A flexible protein tail that mixes greasy and charged side chains poses an awkward problem: a binder must cover the hydrophobic groups, pair the charges and satisfy an exposed backbone, all within a short stretch. The site on this Bacteroides serine acetyltransferase was of that kind, formed by the C-terminal loop of the sequence below and the surface around it.

Target sequence: MKFEHYNTRNGSEIDIPIPTSYRDCLELLKSDYFRIFGRVDSLGVIWLKSFRDRALKHLFWLRFASYRGCFYPICKLRHEHYKLKYDCRVHAGSKIGYGLYLGHAMSMCVSIRCIIGNNVNLSQMSNIGTNEGNQAIIGNNVYIGPMTCLIEGVHIGENSLIGAGSIVTKDVYSNSTVVGNPGRVIGENKHPEYIQNRWLIKR

Starting antibody Fv: VH: QVQLVQSGAEVKKPGASVKVSCKASGYDLSKAVTHWVRQAPGQGLEWIGEFIAYKDILNYNEKFKSKATMTVDTSTNTAYMELSSLRSEDTAVYYCASNSDRTDRVGMEYWGQGTLVTVSS VL: DIQMTQSPSSLSASVGDRVTITCSASSSNSYFYWYQQKPGKAPKLLIYDASKRLSGVPSRFSGSGSGTDYTFTISSLQPEDIATYYCQQDYYDHSTFGQGTKVEIK

Structure prediction before any mutation:
């Protein structure tokens, strides 16, 4: 596993795991699986469960398509298939930390250039846009509620909660709750428990 | 609330073994990291090792690798540490500590009350 | 031989003084922690990730540093701050405590 280091404009530090083998892809998949089920199982068990869980199916192929190995063509095709089938545009080419949680895995549109930290929740109908000179960066342990729009390449500080239906056009400081259109900080994050089964981050 | 309750003090002779228990409540030990730390009388803290339960990873301080054995019983939400071949220099207070299941960091936010193990002839 | 050097080993200061404790580590990362231990009690985590205060920790306690050098500061020493303070670094599969700094009044 190779690591890339990013910072949000508000100073949140993010270490992004980059797979260098299929063993690394499996570790990333196990981290996503842990977010859903609160345990780790073998590849075979994860594979079988993916037939009954659309978020897990999407993550399965996303993680194996994130490494350019000997199976890349088929993993990429399967990944592209499920992006289309589920209307869930979360891309294997993006920089995505451990333990991504896809709430209902539907109607999502996340820029491939978005950097997604560790233990992030992306809820249904969420949208993350960027522009040519400004990448969106989502800090560790951020909860992004359903029907949200994060635009203009905003940076979301770690441990923040983006409330359902919010339109976020400005950077968000760490440990904040944001609601509304336009999104505004209404206080600290009062619901850290929304991020369940957090995957341990070590270097 | 999160709480770690350890077994009571033990007095052992050199060469014996001891098994210290650490019962967790308020969180699921199988989703967390459990650390063991010792403190000899008048001395600083020494890290013995960690058990990352959901990853099934055991990391030992090299000094204790042949001395300590860490295990977890998820059905009782209890961690154990067994010390073998006890010597007088193993006399110390032994702590369990955890990050709980509420964080992604290894920082030891929650501590047991400590278990005094006395090794004397 | 991963080494952690904490200094000073002890210090004596007056109420209201600024107290500074340093730790140097052989490896560079920000997974650095500060603990307070009062006599007869288990340690208490104060600072995580080098500079972040745990909820409920008084604002007079702060941490800073990067790379291999880290500093813990009590901005205005209070009588209840008499304790031994430990740094800790987590690095891959290993964790190490500093030797401790005993802080006393006067």
């Amino acid at each position: 596993m190779k690591f890339e280091h990013y910072n949000t404009r508000n100073g949140s530090e993010i270490d992004i795991p980059i797979p260098t083998s299929y063993r690394d892809c499996l570790e990333l998949l196990k981290s996503d699986y842990f977010r859903i089920f609160g345990r780790v199982d073998s590849l075979g068990v994860i594979w079988l469960k993916s037939f009954r869980d659309r978020a897990l199916k999407h993550l399965f192929w996303l993680r194996f398509a994130s490494y350019r190995g000997c199976f890349y063509p088929i993993c990429k095709l399967r990944h592209e298939h499920y992006k289309l089938k589920y209307d869930c545009r979360v891309h294997a080419g993006s920089k995505i930390g451990y333990g991504l949680y896809l709430g209902h895995a539907m109607s999502m549109c996340v820029s491939i250039r978005c950097i997604i930290g560790n233990n992030v929740n992306l809820s249904q109908m969420s949208n993350i846009g960027t522009n040519e000179g400004n990448q969106a960066i989502i800090g560790n342990n951020v909860y992004i509620g359903p029907m949200t729009c994060l635009i203009e390449g905003v940076h979301i500080g770690e441990n923040s909660l983006i409330g359902a239906g919010s339109i976020v056009t400005k950077d968000v400081y760490s440990n904040s709750t944001v609601v509304g259109n336009p999104g505004r900080v209404i206080g600290e994050n009062k619901h850290p428990e929304y991020i369940q089964n957090r995957w341990l981050i070590k270097r | 609330q999160v709480q770690l309750v350890q077994s009571g003090a033990e007095v052992k002779k050199p060469g014996a073994s001891v098994k210290v228990s650490c019962k967790a409540s308020g969180y699921d030990l199988s989703k967390a990291v459990t650390h063991w730390v010792r403190q000899a009388p008048g001395q600083g803290l020494e890290w013995i090792g960690e058990f990352i339960a959901y990853k099934d990873i055991l990391n030992y301080n090299e000094k204790f690798k042949s001395k300590a054995t860490m295990t977890v019983d998820t059905s009782t939400n209890t961690a154990y540490m067994e010390l073998s071949s006890l010597r007088s220099e193993d006399t110390a207070v032994y702590y369990c500590a955890s990050n709980s299941d509420r964080t992604d960091r290894v920082g030891m936010e929650y501590w047991g009350q400590g278990t005094l193990v006395t090794v004397s002839s | 031989d991963i080494q952690m050097t904490q200094s000073p080993s002890s210090l004596s200061a007056s109420v209201g003084d600024r107290v500074t404790i340093t730790c140097s580590a052989s490896s560079s990362n920000s997974y650095f922690y500060w603990y307070q231990q009062k006599p007869g009690k288990a340690p208490k985590l104060l600072i995580y990730d080098a500079s972040k205060r745990l909820s409920g920790v008084p604002s007079r306690f702060s941490g800073s540093g990067s790379g291999t050098d880290y500093t813990f500061t009590i901005s205005s020493l209070q009588p209840e701050d008499i304790a031994t303070y430990y740094c800790q670094q987590d690095y891959y599969d290993h964790s190490t405590f500093g030797q401790g700094t005993k802080v006393e009044i006067k």

The structures and outcomes described here were all computed, with no affinity measurements behind them. Numbering runs sequentially along each chain rather than by an antibody scheme, and residues without a heavy-chain or light-chain label belong to the target.

In the starting model, heavy-chain Val33, Ile52 and Val106 gathered around Leu200, while heavy-chain Glu50 and light-chain Asp90 formed salt bridges with Lys202. Heavy-chain Lys31 lay against Phe34 and Gly38 and hydrogen-bonded to Asn197, and light-chain Lys52 paired with Glu158. Each design was compared with the parent sequence, meaning the best found up to that point.

The first design combined heavy-chain K55Y with light-chain N29D. The lysine had rested on Trp199 and hydrogen-bonded to the Leu200 backbone, whereas the asparagine only grazed Arg203. The design ranked far worse. It gave no reliable binding pose, so the cause was uncertain, although a rigid tyrosine may have been unable to reproduce the lysine's hydrogen bond.

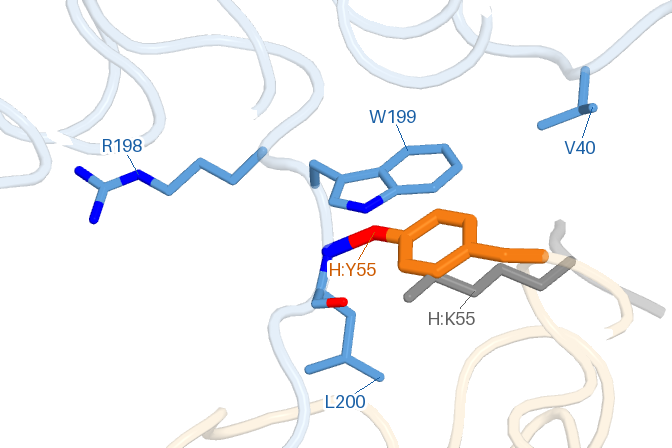
Heavy-chain K55Y is shown with the old side chain in gray, the new one in orange, and target residues Val40, Arg198, Trp199 and Leu200 in blue. Each close-up shows one of several predicted models, with close polar atoms joined by dashes; the description keeps to bonds found in a majority of the models.

Heavy-chain I52W and K55Q came next, replacing the isoleucine that touched Leu200 and the lysine beside Trp199. This pair also ranked far worse, and the antibody could not be placed with confidence. Glutamine can still donate a hydrogen bond, so crowding by the much larger tryptophan seemed the likelier problem, though neither mutation was tested alone.

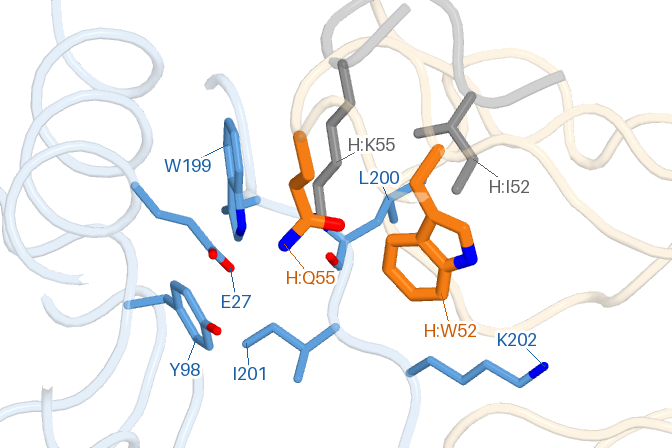
Heavy-chain I52W and K55Q are shown near Trp199, Leu200, Ile201 and Lys202.

Heavy-chain R102S shortened an arginine in the third heavy-chain binding loop, CDR-H3, that had only brushed Arg198. It ranked worse. The serine's backbone hydrogen-bonded to Arg198, but heavy-chain Asp104 lost its backbone bond to Ile201, heavy-chain Val106 left Leu200, and light-chain Tyr31 left Lys202. The loop had probably rearranged, gaining a bond at the expense of its fit along the tail.

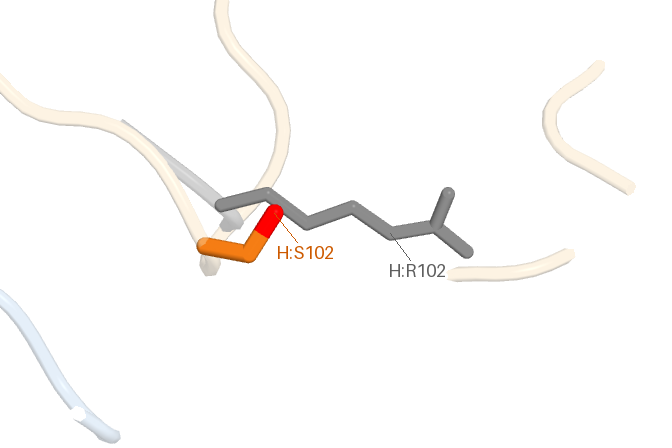
Heavy-chain R102S is shown with no target residue close enough to be drawn.

Another design joined heavy-chain Y54D and D104N. The tyrosine had contacted Phe34 and Trp199 and hydrogen-bonded to the Leu200 backbone. The aspartate had bonded to Asn141 and lain against Ile201, pairing with it backbone to backbone. The result ranked far worse, with no dependable pose. Exchanging an aromatic ring for a small charge beside hydrophobic residues was plausibly costly, but the asparagine may have contributed too.

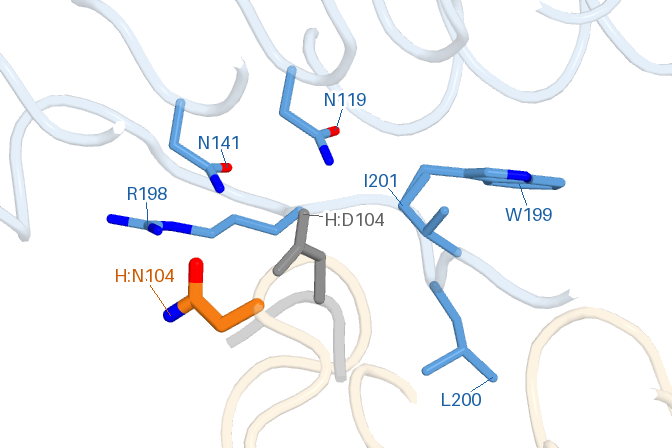
Heavy-chain D104N, laid onto the earlier design's pose, is shown near Asn119, Asn141 and Ile201.

Heavy-chain K55Q was then paired with light-chain Y91L, changing the lysine on Trp199 and a tyrosine in marginal contact with Arg203. Against the parent sequence, it ranked far worse. No trustworthy complex emerged, so contacts could not explain the result or assign it to either mutation.

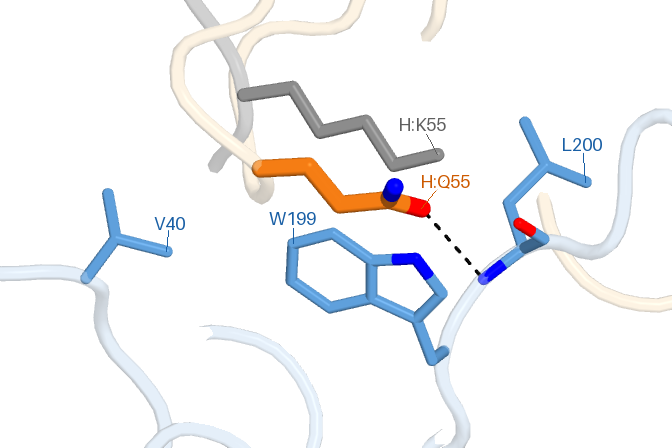
Heavy-chain K55Q is shown with Val40, Trp199 and Leu200.

Heavy-chain D104T and light-chain S28V replaced the aspartate bonded to Asn141 and Ile201 and a serine at the fringe of Arg203. This design ranked far worse. The threonine touched Asn119 and Arg198 without the aspartate's hydrogen bonds, the valine found no lasting partner, and light-chain Tyr31 lost Lys202. New bonds from heavy-chain Arg102 to Arg198 and heavy-chain Arg105 to Glu13 apparently did not compensate.

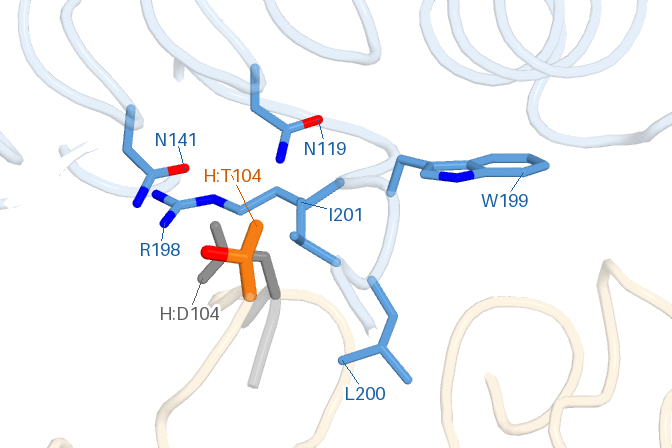
Heavy-chain D104T is shown among Asn119, Asn141, Arg198 and Ile201.

Light-chain Y91A and Y92K removed adjacent tyrosines. The first had skimmed Arg203, while the second lay against Arg203 and used its backbone to bond to both Lys202 and Arg203. The design ranked better and became the parent sequence. The alanine's backbone now hydrogen-bonded to Lys202, and the new lysine kept the Lys202 bond and the Arg203 packing, though not the backbone bond to Arg203. Less bulk may have let this loop turn its carbonyl oxygens toward the target's lysine, but the two mutations could not be credited separately.

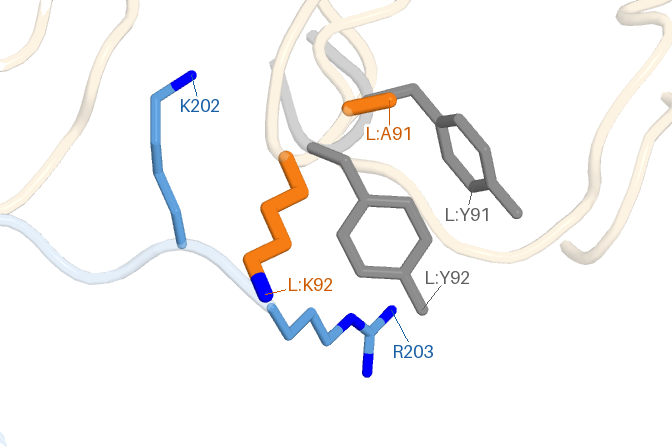
Light-chain Y91A and Y92K are shown beside Lys202 and Arg203.

On this background, heavy-chain I52D and D104Y altered the isoleucine, now touching Leu200 and Lys202, and the aspartate that held Asn141 and Ile201. The combination ranked far worse and yielded no convincing pose. A charge beside Leu200 and a large ring in the aspartate's polar niche were both plausible liabilities.

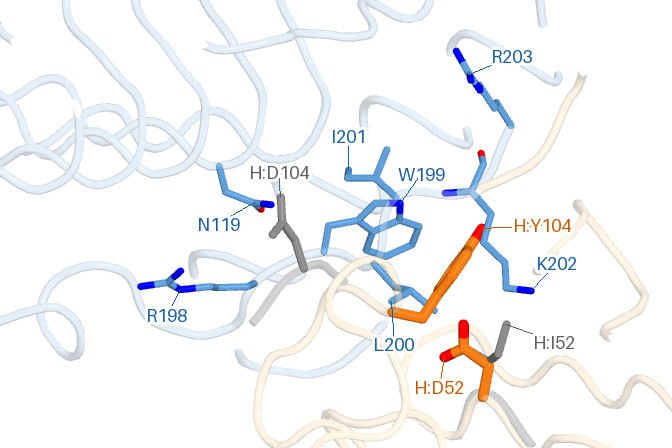
Heavy-chain I52D and D104Y, laid onto the earlier design's pose, are shown with Asn119, Leu200, Ile201 and Lys202.

Light-chain Y48V changed a framework tyrosine that had no consistent contact with the target. It ranked better and was carried forward. The valine made no consistent contact either, so the interface did not explain the gain. An indirect effect on how the neighboring loops sat was one possibility.

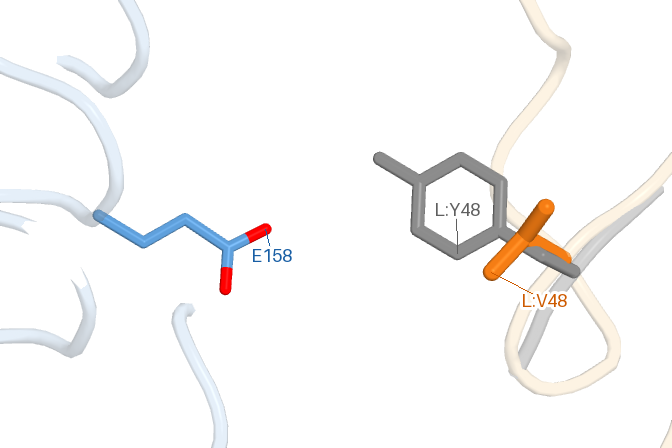
Light-chain Y48V is shown with Glu158.

Heavy-chain N59D and D104A followed. The asparagine had no regular target partner, while the aspartate by now bonded to Asn119 as well as Asn141 and Ile201. The design ranked far worse. The pose shifted, leaving the alanine against Asn141 and the new aspartate still unengaged. Alanine has no side-chain hydrogen bonding, which may have removed an anchor for CDR-H3.

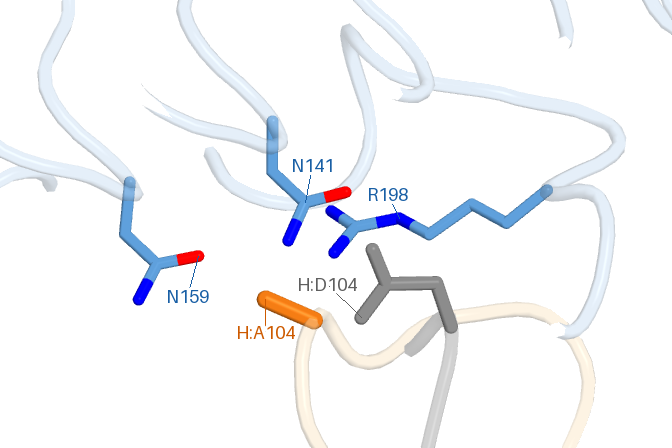
Heavy-chain D104A is shown near Asn141, Asn159 and Arg198, with the old binder laid onto the new pose.

Light-chain Y31Q replaced a tyrosine that hydrogen-bonded to Asp15 and lay across Ile201 and Arg203. It ranked about the same, and the parent sequence was retained. The glutamine bonded to the Ile201 backbone instead, which perhaps offset the loss of the tyrosine's contacts.

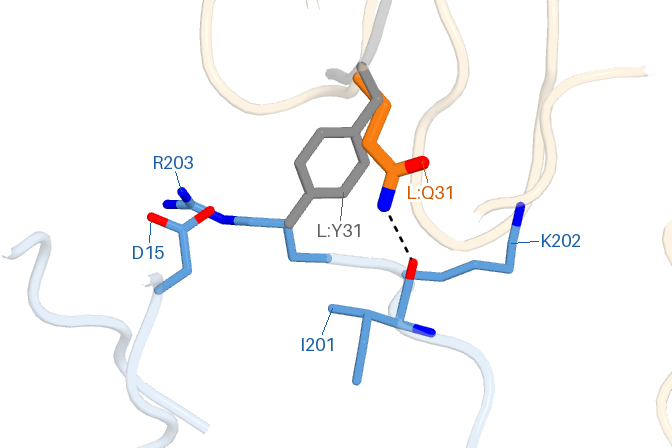
Light-chain Y31Q is shown with Asp15, Ile201, Lys202 and Arg203.

Heavy-chain K55W and R105I changed the lysine that engaged Trp199 and the Leu200 backbone, together with an arginine loosely touching Asn140, Leu200 and Ile201. Together they ranked far worse. The tryptophan still met Trp199 but made no bond to the backbone, and the new isoleucine scarcely reached Leu200. Heavy-chain Tyr54 gained contact with Leu200 as heavy-chain Ile52 lost it, and light-chain Asp49 came close to Glu13. The missing hydrogen bond and the repulsion between these acids could both have mattered.

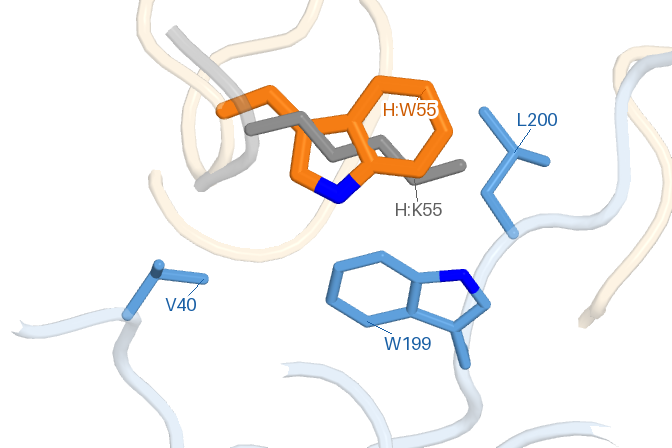
Heavy-chain K55W is shown beside Val40, Trp199 and Leu200.

Heavy-chain R105P changed the same loosely engaged arginine, while light-chain A91L replaced the alanine whose backbone bonded to Lys202. This design ranked far worse. The proline settled against Arg198 and Leu200, but heavy-chain Asp104 lost its backbone bond and packing with Ile201, and the leucine merely brushed Lys202. Proline restricts backbone geometry and may have distorted CDR-H3, while leucine may have been too bulky to preserve the bond to Lys202.

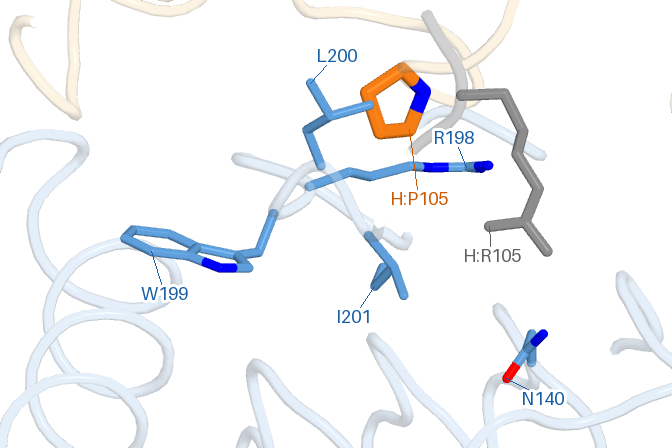
Heavy-chain R105P is shown near Asn140, Arg198, Leu200 and Ile201.

Heavy-chain K55M and D104V put nonpolar side chains in place of the lysine bonded to the Leu200 backbone and the aspartate bonded to Asn119 and Asn141. The pair ranked far worse. Methionine stayed on Trp199, and valine touched Asn140 and Ile201 and kept the backbone pairing, but the side-chain hydrogen bonds disappeared. Heavy-chain Asn99 took over from heavy-chain Ile52 against Leu200, and light-chain Lys92 gained a backbone bond to Arg203. Packing apparently could not substitute for the lost polar contacts.

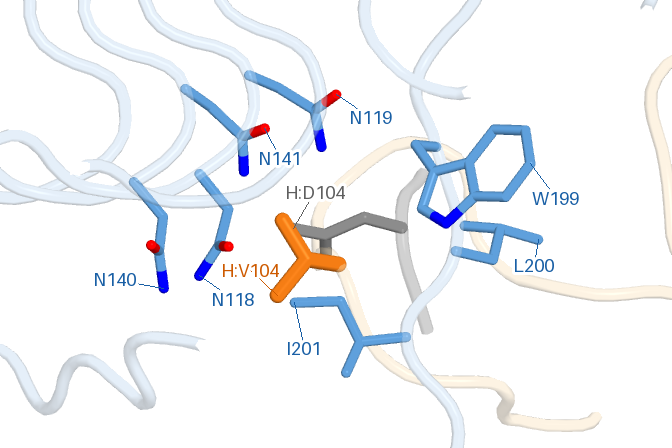
Heavy-chain D104V is shown among Asn119, Asn140, Asn141 and Ile201.

Heavy-chain I52L and R102S altered the isoleucine on Leu200 and the arginine at the edge of Arg198. The result ranked far worse. The leucine lost Leu200, which heavy-chain Tyr54 picked up, and only grazed Lys202, while the serine's backbone again bonded to Arg198. Because heavy-chain R102S alone had done less harm, isoleucine's branching probably mattered, although that comparison involved an earlier parent sequence.

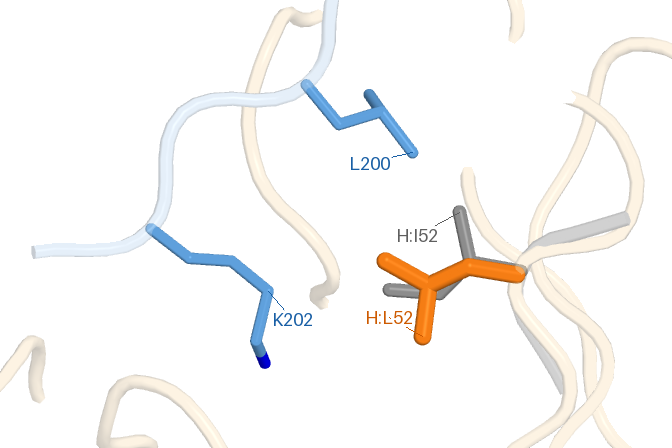
Heavy-chain I52L is shown with Leu200 and Lys202.

Heavy-chain Y54F and K55Q changed neighbors that both touched Trp199 and hydrogen-bonded to the Leu200 backbone, with the tyrosine also reaching Phe34. This design ranked better and became the parent sequence. Phenylalanine gave up the hydroxyl's bond but kept the aromatic contacts, glutamine preserved the lysine's interactions, and both now also lay against Leu200. Elsewhere, the heavy-chain Asp101 backbone bonded to Arg198, heavy-chain Arg102 met Pro192, and light-chain Tyr31 bonded to Arg203. The pair may have fitted more snugly while still supplying a donor to the target backbone. Since heavy-chain K55Q had also appeared in two poorly ranked designs, its effect seemed to depend on the surrounding sequence, or to have been masked by its partners.

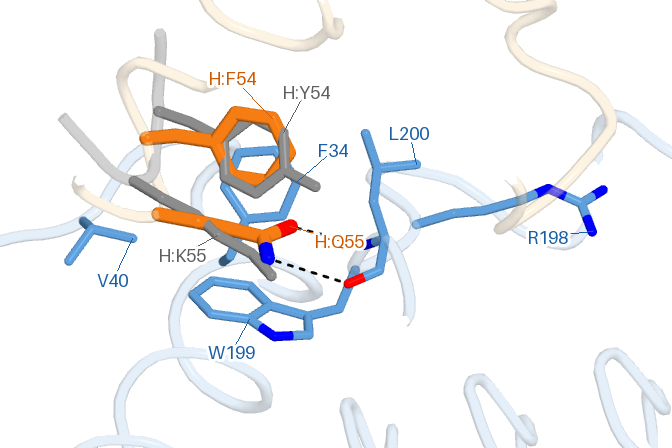
Heavy-chain Y54F and K55Q are shown near Phe34, Trp199 and Leu200.

Heavy-chain R102F replaced the arginine, which now rested on Pro192 and Glu193. It ranked far worse. Phenylalanine kept those contacts and bonded to Arg198 through its backbone, but heavy-chain Asp101 lost its own bond to Arg198, heavy-chain Asp104 lost Asn119, and heavy-chain Ile52 lost Lys202. As with serine, the substitution appeared to disturb the wider interface, and it also removed a positive charge near Glu193.

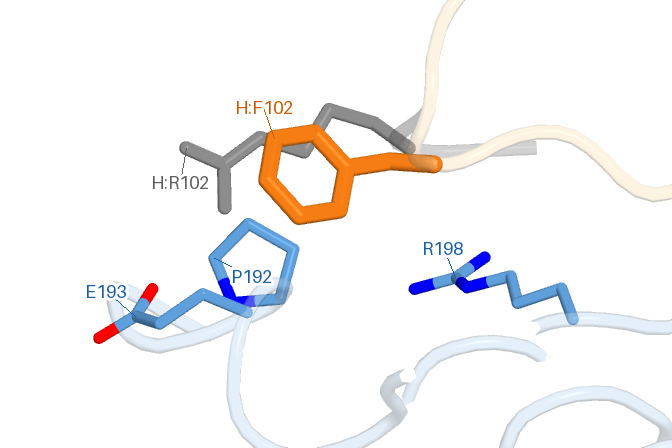
Heavy-chain R102F is shown with Pro192, Glu193 and Arg198.

The best design overall carried heavy-chain Y54F and K55Q with light-chain Y48V, Y91A and Y92K. It ranked far better than the starting antibody, and its interface was predicted with confidence.

Final sequence: VH: QVQLVQSGAEVKKPGASVKVSCKASGYDLSKAVTHWVRQAPGQGLEWIGEFIAFQDILNYNEKFKSKATMTVDTSTNTAYMELSSLRSEDTAVYYCASNSDRTDRVGMEYWGQGTLVTVSS VL: DIQMTQSPSSLSASVGDRVTITCSASSSNSYFYWYQQKPGKAPKLLIVDASKRLSGVPSRFSGSGSGTDYTFTISSLQPEDIATYYCQQDAKDHSTFGQGTKVEIK

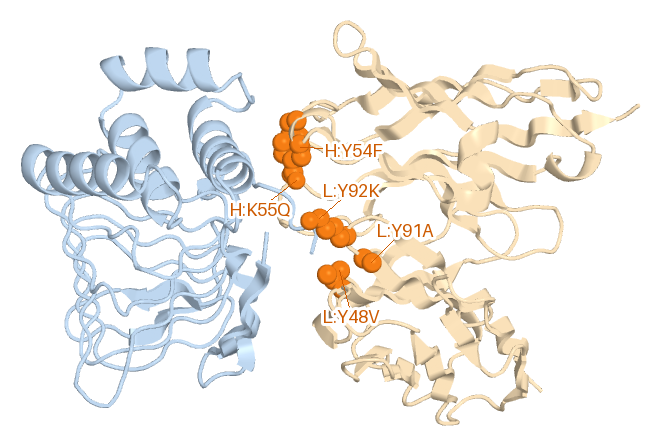
The whole final complex is shown with the target in pale blue, the binder in pale orange, and side chains that differ from the start as orange spheres.

The predictions favored a binder that engaged both the side chains and the backbone of the tail. Heavy-chain Val33, Ile52, Phe54 and Val106 gave Leu200 a hydrophobic surround, with the aromatic ring extending to Phe34 and Trp199, while heavy-chain Gln55 supplied a flexible hydrogen-bond donor. Heavy-chain Asp104 linked Asn119 and Asn141 to the Ile201 backbone, and arginine was preferred to serine or phenylalanine at heavy-chain position 102. Lys202 was met by the acids of heavy-chain Glu50 and light-chain Asp90 and by the backbone of the small light-chain Ala91, with light-chain Lys92 alongside Arg203. Heavy-chain Lys31 and light-chain Lys52 kept their flanking contacts but were never varied. Light-chain position 31 accepted tyrosine or glutamine, and valine was favored at light-chain position 48 for reasons the contacts did not reveal.

The predictions disfavored designs that replaced heavy-chain Ile52, Arg102 or Asp104, put an acid at heavy-chain position 54, put an aromatic or nonpolar side chain at heavy-chain position 55, or introduced isoleucine or proline at heavy-chain position 105 or leucine at light-chain position 91. Apart from heavy-chain Arg102, these warnings came from paired mutations, so they applied most firmly to the combinations tried.